User: Which surface does this nanobody cover on its target, the helicase C-terminal domain of TGBp1 from Chrysanthemum virus B?

Target: SCTAQLLRELGFEVESTKEDLVSIRGLYDFDPVGTVIYYEKEIGCLLRAHSIEAYEPEEVVGKTFETVTFVTAENHIPAESRHLVYQCLTRHRSVLHLMTPDASYTST

Starting nanobody: QLQLVESGGGLVQAGGSMRLSCAASGSHNLFNMGWHRQAPGKQRELVAAINVIGTKYDDSVKGRFTISRDNTKNTVYLQMNSLKVEDTAVYYCARPIPGPDLEFYWGQGTQVTVSS

Modelled complex:
Amino acid sequence: SCTAQLLRELGFEVESTKEDLVSIRGLYDFDPVGTVIYYEKEIGCLLRAHSIEAYEPEEVVGKTFETVTFVTAENHIPAESRHLVYQCLTRHRSVLHLMTPDASYTST
Amino acid sequence: QLQLVESGGGLVQAGGSMRLSCAASGSHNLFNMGWHRQAPGKQRELVAAINVIGTKYDDSVKGRFTISRDNTKNTVYLQMNSLKVEDTAVYYCARPIPGPDLEFYWGQGTQVTVSS
Repeated sequence: SCTAQLLRELGFEVESTKEDLVSIRGLYDFDPVGTVIYYEKEIGCLLRAHSIEAYEPEEVVGKTFETVTFVTAENHIPAESRHLVYQCLTRHRSVLHLMTPDASYTST
Repeated sequence: QLQLVESGGGLVQAGGSMRLSCAASGSHNLFNMGWHRQAPGKQRELVAAINVIGTKYDDSVKGRFTISRDNTKNTVYLQMNSLKVEDTAVYYCARPIPGPDLEFYWGQGTQVTVSS
């Protein structure tokens, strides 16, 4: 899957046969759609200040959604937050959008 | 329908400062907002953009211009410091229209003229 490919590029060991779509979007390009997920507390506060309902990974444990937008202020996966990022990248069934400042999301 | 109205432009001496405002009306959140400018004889270019995950600036204005917003007033600002003659342009507030093509809701523009 496109998600499995992204996860392997980020250093996770995964296999998946399910088809999906993944896009990585930046500033000034994209409004969040579907279920909006974040793990950074400041991002959550800002999303709510814009009347955008959004969830932390803990709030959606065991649930999946057709379309997810993961919003983060990082362009690369932080070592201390890898488990949270994995959760944010795996809540969708069909479509995952990553919103990052530079429209990129890498291990380095 | 989103309407965007810019204000705050005018004449300023080089080295001076000016703040532009963009008031939004309509039933849209201001999640993604930007300032563009068009100098005489040039194409319209992005100057600054803002959303919840950060800000983005054209290299020519980094360190001198600051985009910010006040959601309680439905207003986006562009603080312009250390102005240069090259900053002379019509400045437009914009919001991207969600979709496959890069299209924008545009304001009417406000003239900024920097004299030496």

Model: It covers a target loop that includes Leu27, Tyr28 and Asp31, and a largely hydrophobic patch around Leu46, Leu47, His50, Ile52 and Met99. Numbering is sequential along each chain, without an antibody scheme. All structures and binding effects here come from computation, not experiment.

User: What does Pro100Tyr do to affinity?

Model: It raises predicted affinity greatly. In CDR3, Pro100 has no steady contact, and tyrosine only grazes target Asp29 and Phe30. The pose shifts, however: binder Asn29 reaches target Ile52, binder Phe31 reaches target Val71, and binder Asn32 hydrogen-bonds to the target's Leu27 backbone, while binder His36 leaves target Tyr28. The gain may come from this reseating. The variant becomes the parent sequence, the baseline for comparison.

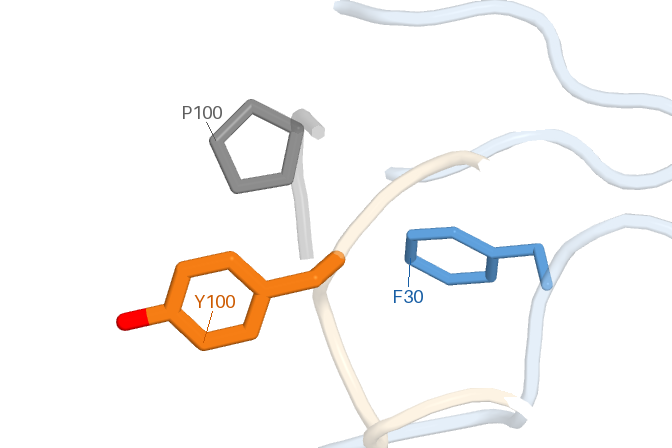
Pro100Tyr near target Phe30, with the old binder laid onto the new pose, the old side chain gray, the new orange and the target blue. Dashes in these pictures mark polar contacts in a single prediction; the text counts only contacts that most of the models share.

User: Does Arg95Tyr + Pro96Arg + Tyr100Ile improve or worsen binding?

Model: It worsens predicted binding sharply, leaving no reliable pose. In the parent sequence, Arg95 forms a salt bridge with target Asp31, and Pro96 lies against target Asp29, Phe30 and Asp31. Losing the charge pair plausibly hurts, but the three CDR3 edits cannot be separated.

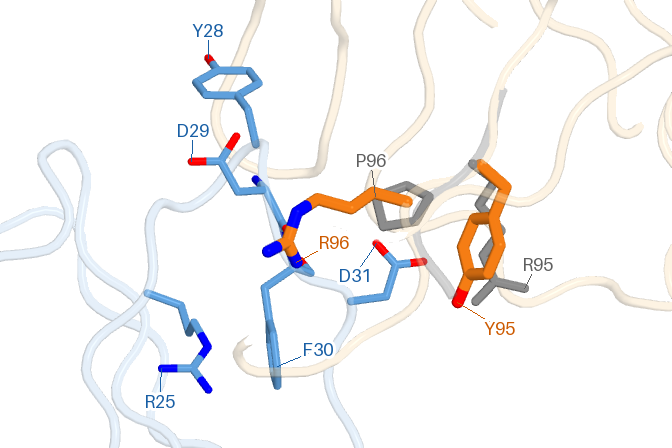
Arg95Tyr and Pro96Arg, overlaid on the parent pose, with target Arg25 and Tyr28 through Asp31.

User: Does Pro98Asp improve binding?

Model: No, modelled binding is far worse. CDR3's Pro98 rests on target Asp31, whereas aspartate only brushes it and target Val33. Repulsion between the two acids may contribute, as may losing the rigid ring.

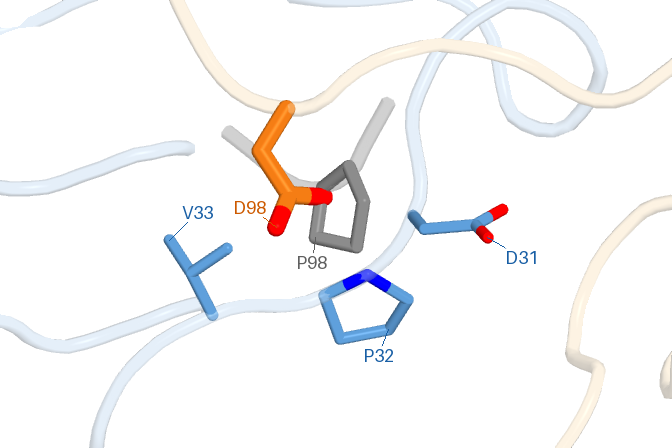
Pro98Asp beside target Asp31, Pro32 and Val33.

User: What is the expected outcome of Phe31Val + Asn51Val + Val52His?

Model: Probably much weaker binding, and the pose is uncertain. Binder Phe31 in CDR1 and Val52 in CDR2 cover the hydrophobic patch, while Asn51 hydrogen-bonds to the target's Leu27 backbone. Shrinking the first, making the second polar or removing the third's amide could each be responsible.

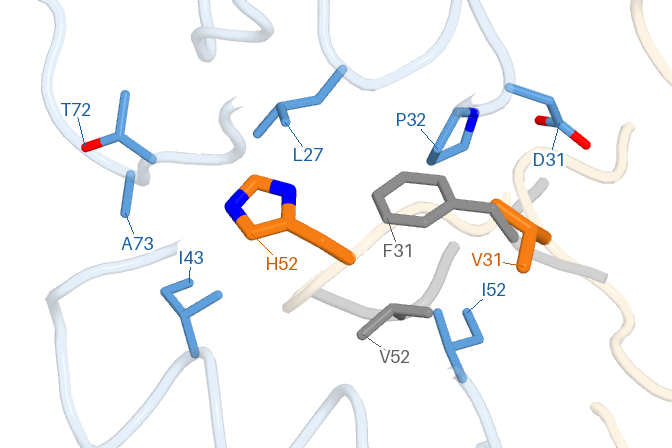
Phe31Val and Val52His, overlaid on the parent pose, near target Leu27, Pro32 and Ile52.

User: What does Leu30Pro do to affinity?

Model: It leaves predicted affinity about the same. This CDR1 position trades a faint contact with target Ile52 for one with target Asp31. Binder Phe31 gains a backbone hydrogen bond to that aspartate but leaves target Ile52, so gains and losses may cancel. The parent sequence stays.

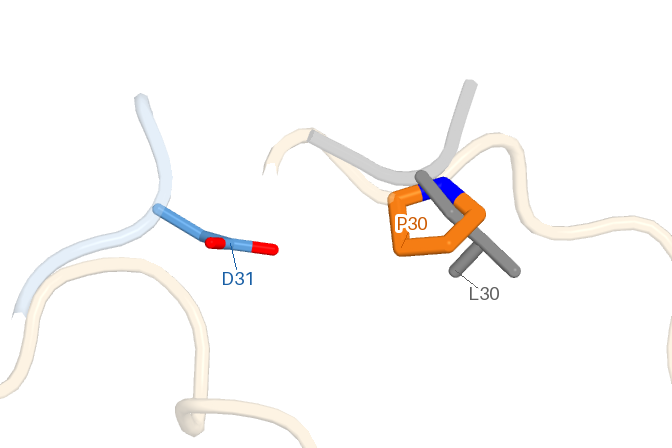
Leu30Pro beside target Asp31.

User: Can you tell me whether Pro98Leu improves or worsens binding?

Model: It worsens predicted binding greatly, and no dependable pose emerges. Since both an acidic and a hydrophobic replacement fare badly, proline's compact ring against target Asp31, or its restraint on CDR3, probably matters.

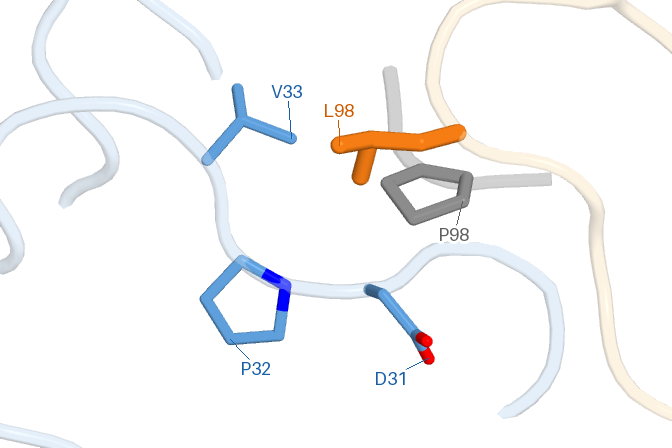
Pro98Leu with target Asp31, Pro32 and Val33.

User: Does Thr55Ser + Lys56Gln + Asp101Tyr improve binding?

Model: No, it is predicted to make binding worse. In CDR2, position 55 loses its backbone hydrogen bond to target Tyr28, and Gln56 scarcely reaches the ring that Lys56 lies against. In CDR3, Tyr101 keeps contact with target Arg25 and adds Asp29, but lacks aspartate's complementary charge. Either region could explain the decline.

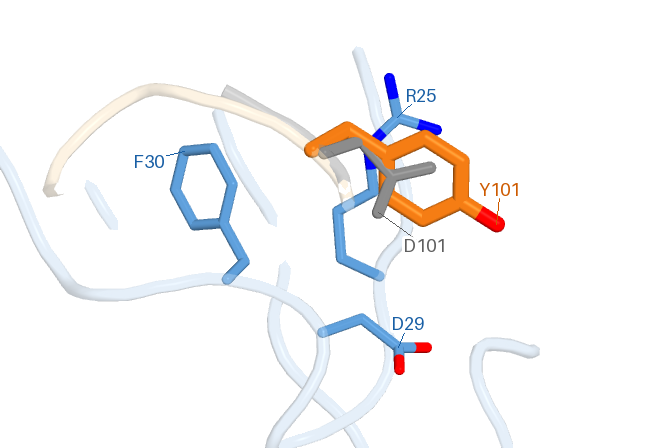
Asp101Tyr near target Arg25, Asp29 and Phe30.

User: What is the expected outcome of Asn51Phe?

Model: Probably greatly diminished binding, with no trustworthy pose. Binder Asn51 hydrogen-bonds to the target's Leu27 backbone and sits against Tyr28. A phenyl ring cannot make that bond and may be too bulky.

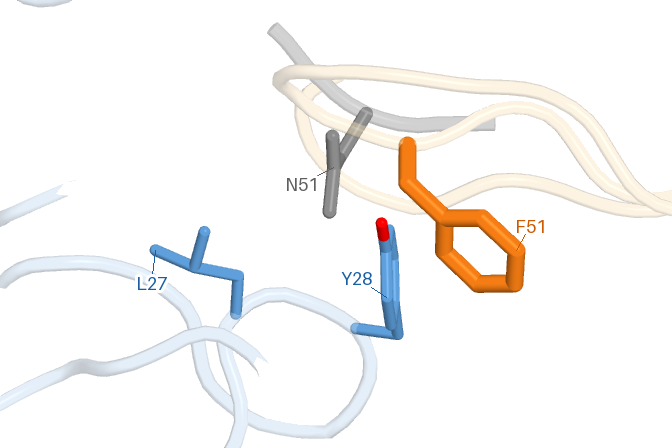
Asn51Phe beside target Leu27 and Tyr28.

User: What does Asn32Asp do to affinity?

Model: It reduces predicted affinity severely, leaving the pose unresolved. CDR1's Asn32 hydrogen-bonds to target Asp31 and the backbone of target Leu27 and Phe30. Aspartate has a similar shape, but it lacks the amide donor and brings negative charge to an acidic loop, which likely explains the loss.

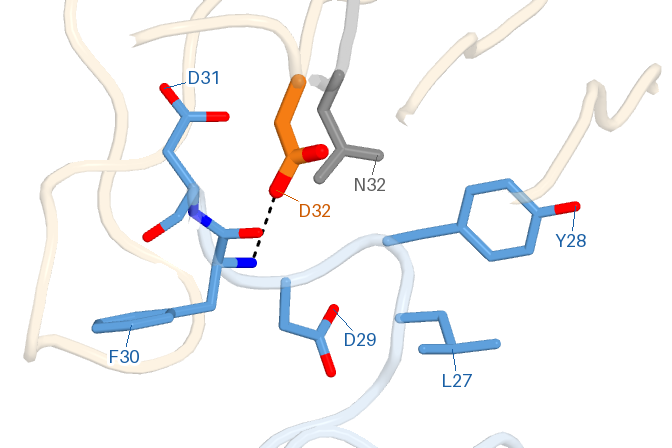
Asn32Asp with target Leu27 through Asp31.

User: Does Phe31Tyr + Arg95Thr + Pro98Tyr improve or worsen binding?

Model: It worsens computed binding greatly, and the binder cannot be placed reliably. Tyr31 adds a hydroxyl where phenylalanine meets target Pro32, Leu47, Ile52, Val71 and Met99. The other edits remove the salt bridge and proline contact at target Asp31. Losing Pro98 might suffice, though no cause is isolated.

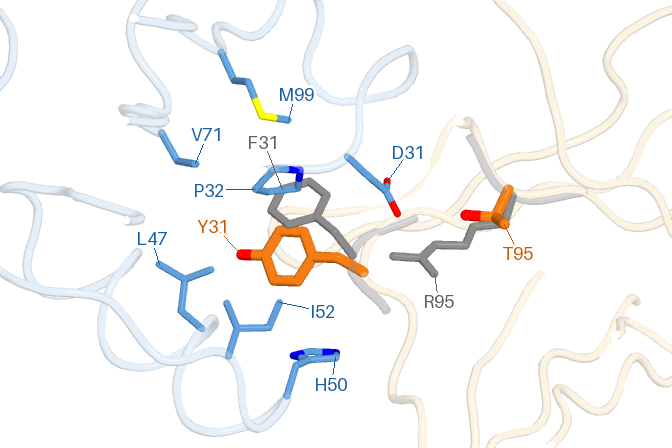
Phe31Tyr and Arg95Thr, overlaid on the parent pose, near target Asp31, Pro32, Ile52 and Met99.

User: Does His28Ser + Leu30Pro + Val52Pro improve binding?

Model: Yes, predicted binding improves, and this becomes the parent sequence. Binder position 28 has no steady contact either way, and Pro30 skims target Asp31. Val52 touches target Leu46, Leu47 and His50, whereas Pro52 meets target His50 and Ile52, and binder Ile53 picks up Leu46. The prolines may steady their loops. Leu30Pro alone looks neutral, suggesting the gain needs another of the edits or the combination.

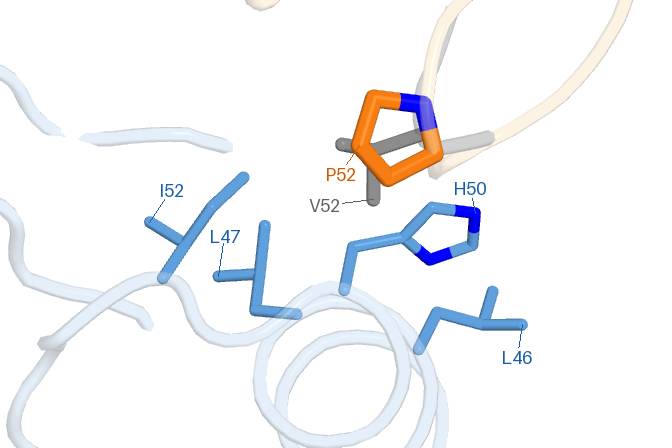
Val52Pro with target Leu46, Leu47, His50 and Ile52.

User: What is the expected outcome of Gly54Val?

Model: Probably far weaker binding. CDR2's Gly54 lightly touches target Tyr28. Valine presses on target Leu27, but binder Ala49 and Asn51 stop packing against Tyr28, and binder Phe31 loses its backbone bond to target Asp31. The branched side chain may push the loops out of place.

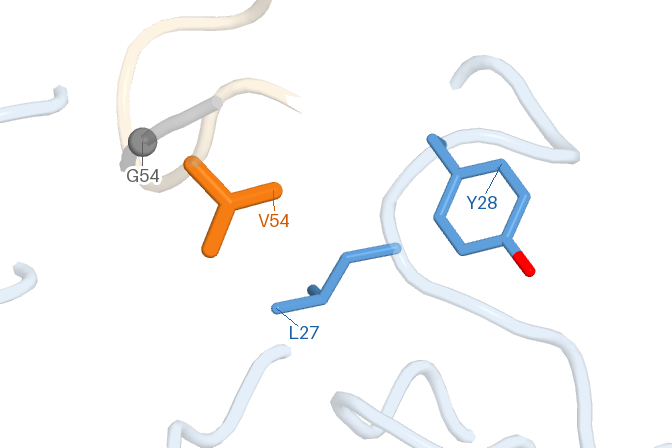
Gly54Val beside target Leu27 and Tyr28.

User: What does Thr55Asp + Pro96Asp + Pro98Ala do to affinity?

Model: It reduces modelled affinity greatly, with no convincing pose. Binder Thr55 has a backbone bond to target Tyr28, and both prolines lie against target Asp31. Adding two acids near an acidic loop while loosening CDR3 is a plausible cause, though each edit's share is unknown.

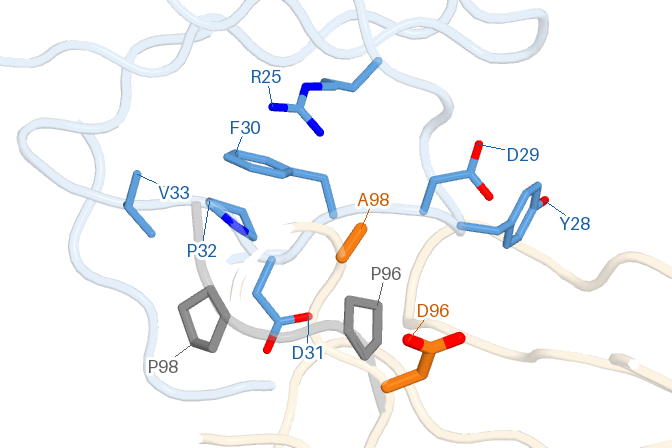
Pro96Asp and Pro98Ala with target Arg25 and Tyr28 through Val33.

User: Does Ala49Ser + Asn51Pro + Ile53Tyr improve or worsen binding?

Model: It is predicted to worsen it sharply, leaving the placement in doubt. Binder Ala49 touches target Tyr28, Asn51 bonds to the target backbone, and Ile53 nestles among target Leu27, Ile43, Leu46 and Leu47. Proline removes the amide, as Asn51Phe does, and tyrosine may crowd the patch, but these effects are entangled.

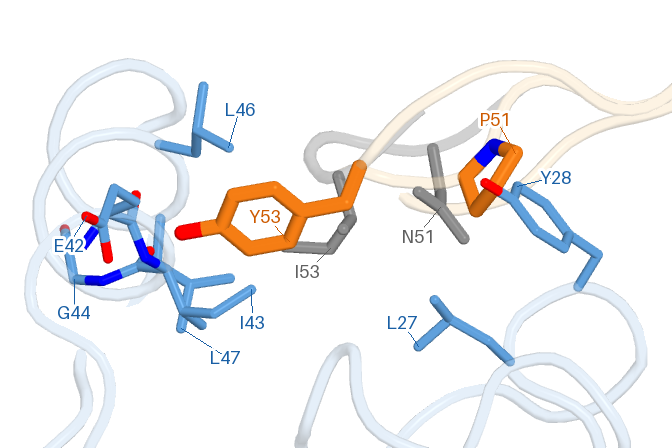
Asn51Pro and Ile53Tyr, overlaid on the parent pose, near target Leu27, Tyr28, Ile43 and Leu46.

User: Does Ile53Leu improve binding?

Model: No, it is predicted to be roughly neutral and is not kept. Leucine retains target Leu27 and Leu46 while losing Ile43 and Leu47, so a similar aliphatic side chain seems sufficient.

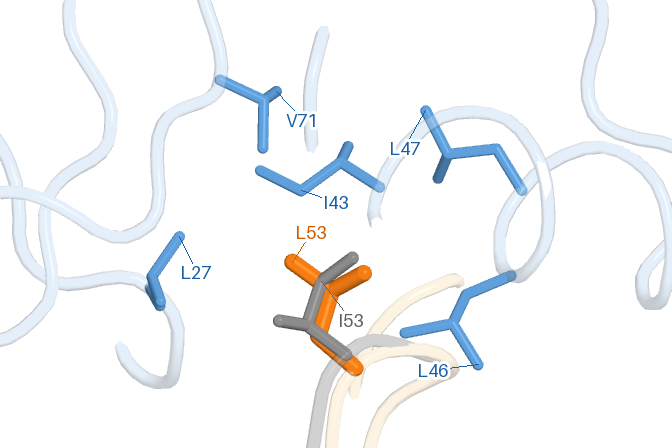
Ile53Leu among target Leu27, Ile43, Leu46, Leu47 and Val71.

User: What is the expected outcome of Gly54Arg + Lys56Tyr + Tyr100Phe?

Model: Probably much diminished binding. Arg54 reaches target Tyr28 and Pro101 and hydrogen-bonds to the target's Ala73 backbone, while Tyr56 and Phe100 keep their predecessors' contacts. Yet binder Asn51, Pro52 and Ile53 each lose packing. As with Gly54Val, bulk at position 54 may displace CDR2, although the other edits could contribute.

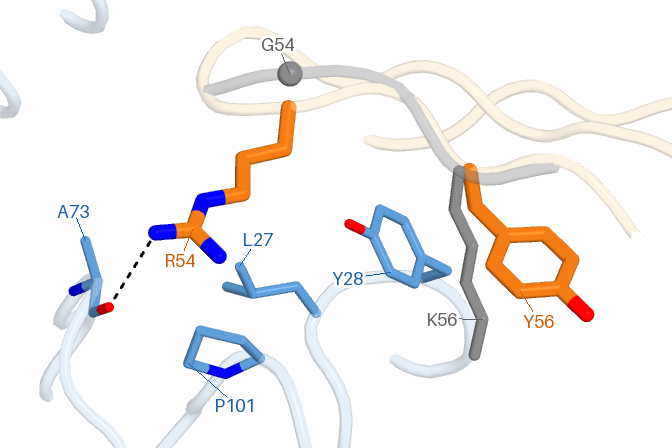
Gly54Arg and Lys56Tyr with target Leu27, Tyr28, Ala73 and Pro101.

User: Which variant ranks highest overall?

Model: The one carrying His28Ser + Leu30Pro + Val52Pro + Pro100Tyr. Its predicted binding is far better than the starting nanobody's, and its interface is modelled with confidence.

Sequence: QLQLVESGGGLVQAGGSMRLSCAASGSSNPFNMGWHRQAPGKQRELVAAINPIGTKYDDSVKGRFTISRDNTKNTVYLQMNSLKVEDTAVYYCARPIPGYDLEFYWGQGTQVTVSS

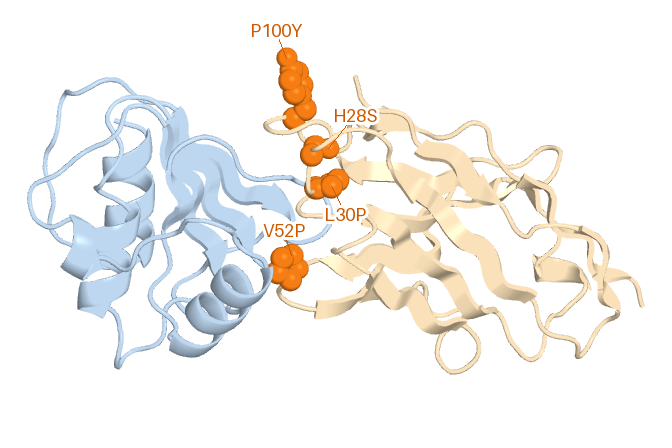
The whole complex, with the target pale blue, the binder pale orange and side chains that differ from the start as orange spheres.

User: What does this target want from a binder?

Model: Along the target's loop, the predictions favor binder amides at Asn32 and Asn51 for backbone hydrogen bonds, a positive Arg95 opposite target Asp31, and compact prolines at 96 and 98. Binder Thr55 and Lys56 meet target Tyr28, and binder Asp101 pairs with target Arg25. Of these, only positions 32, 51 and 98 are supported by single edits.

Over the hydrophobic patch, they favor binder Phe31, Pro52 and an aliphatic isoleucine or leucine at 53. At the edge, they prefer tyrosine to proline at binder position 100, apparently through its effect on the pose.

They disfavor new acids facing target Asp29 and Asp31, replacing binder Pro98 or either key asparagine, and adding bulk at binder Gly54, where new contacts come with the loss of existing ones.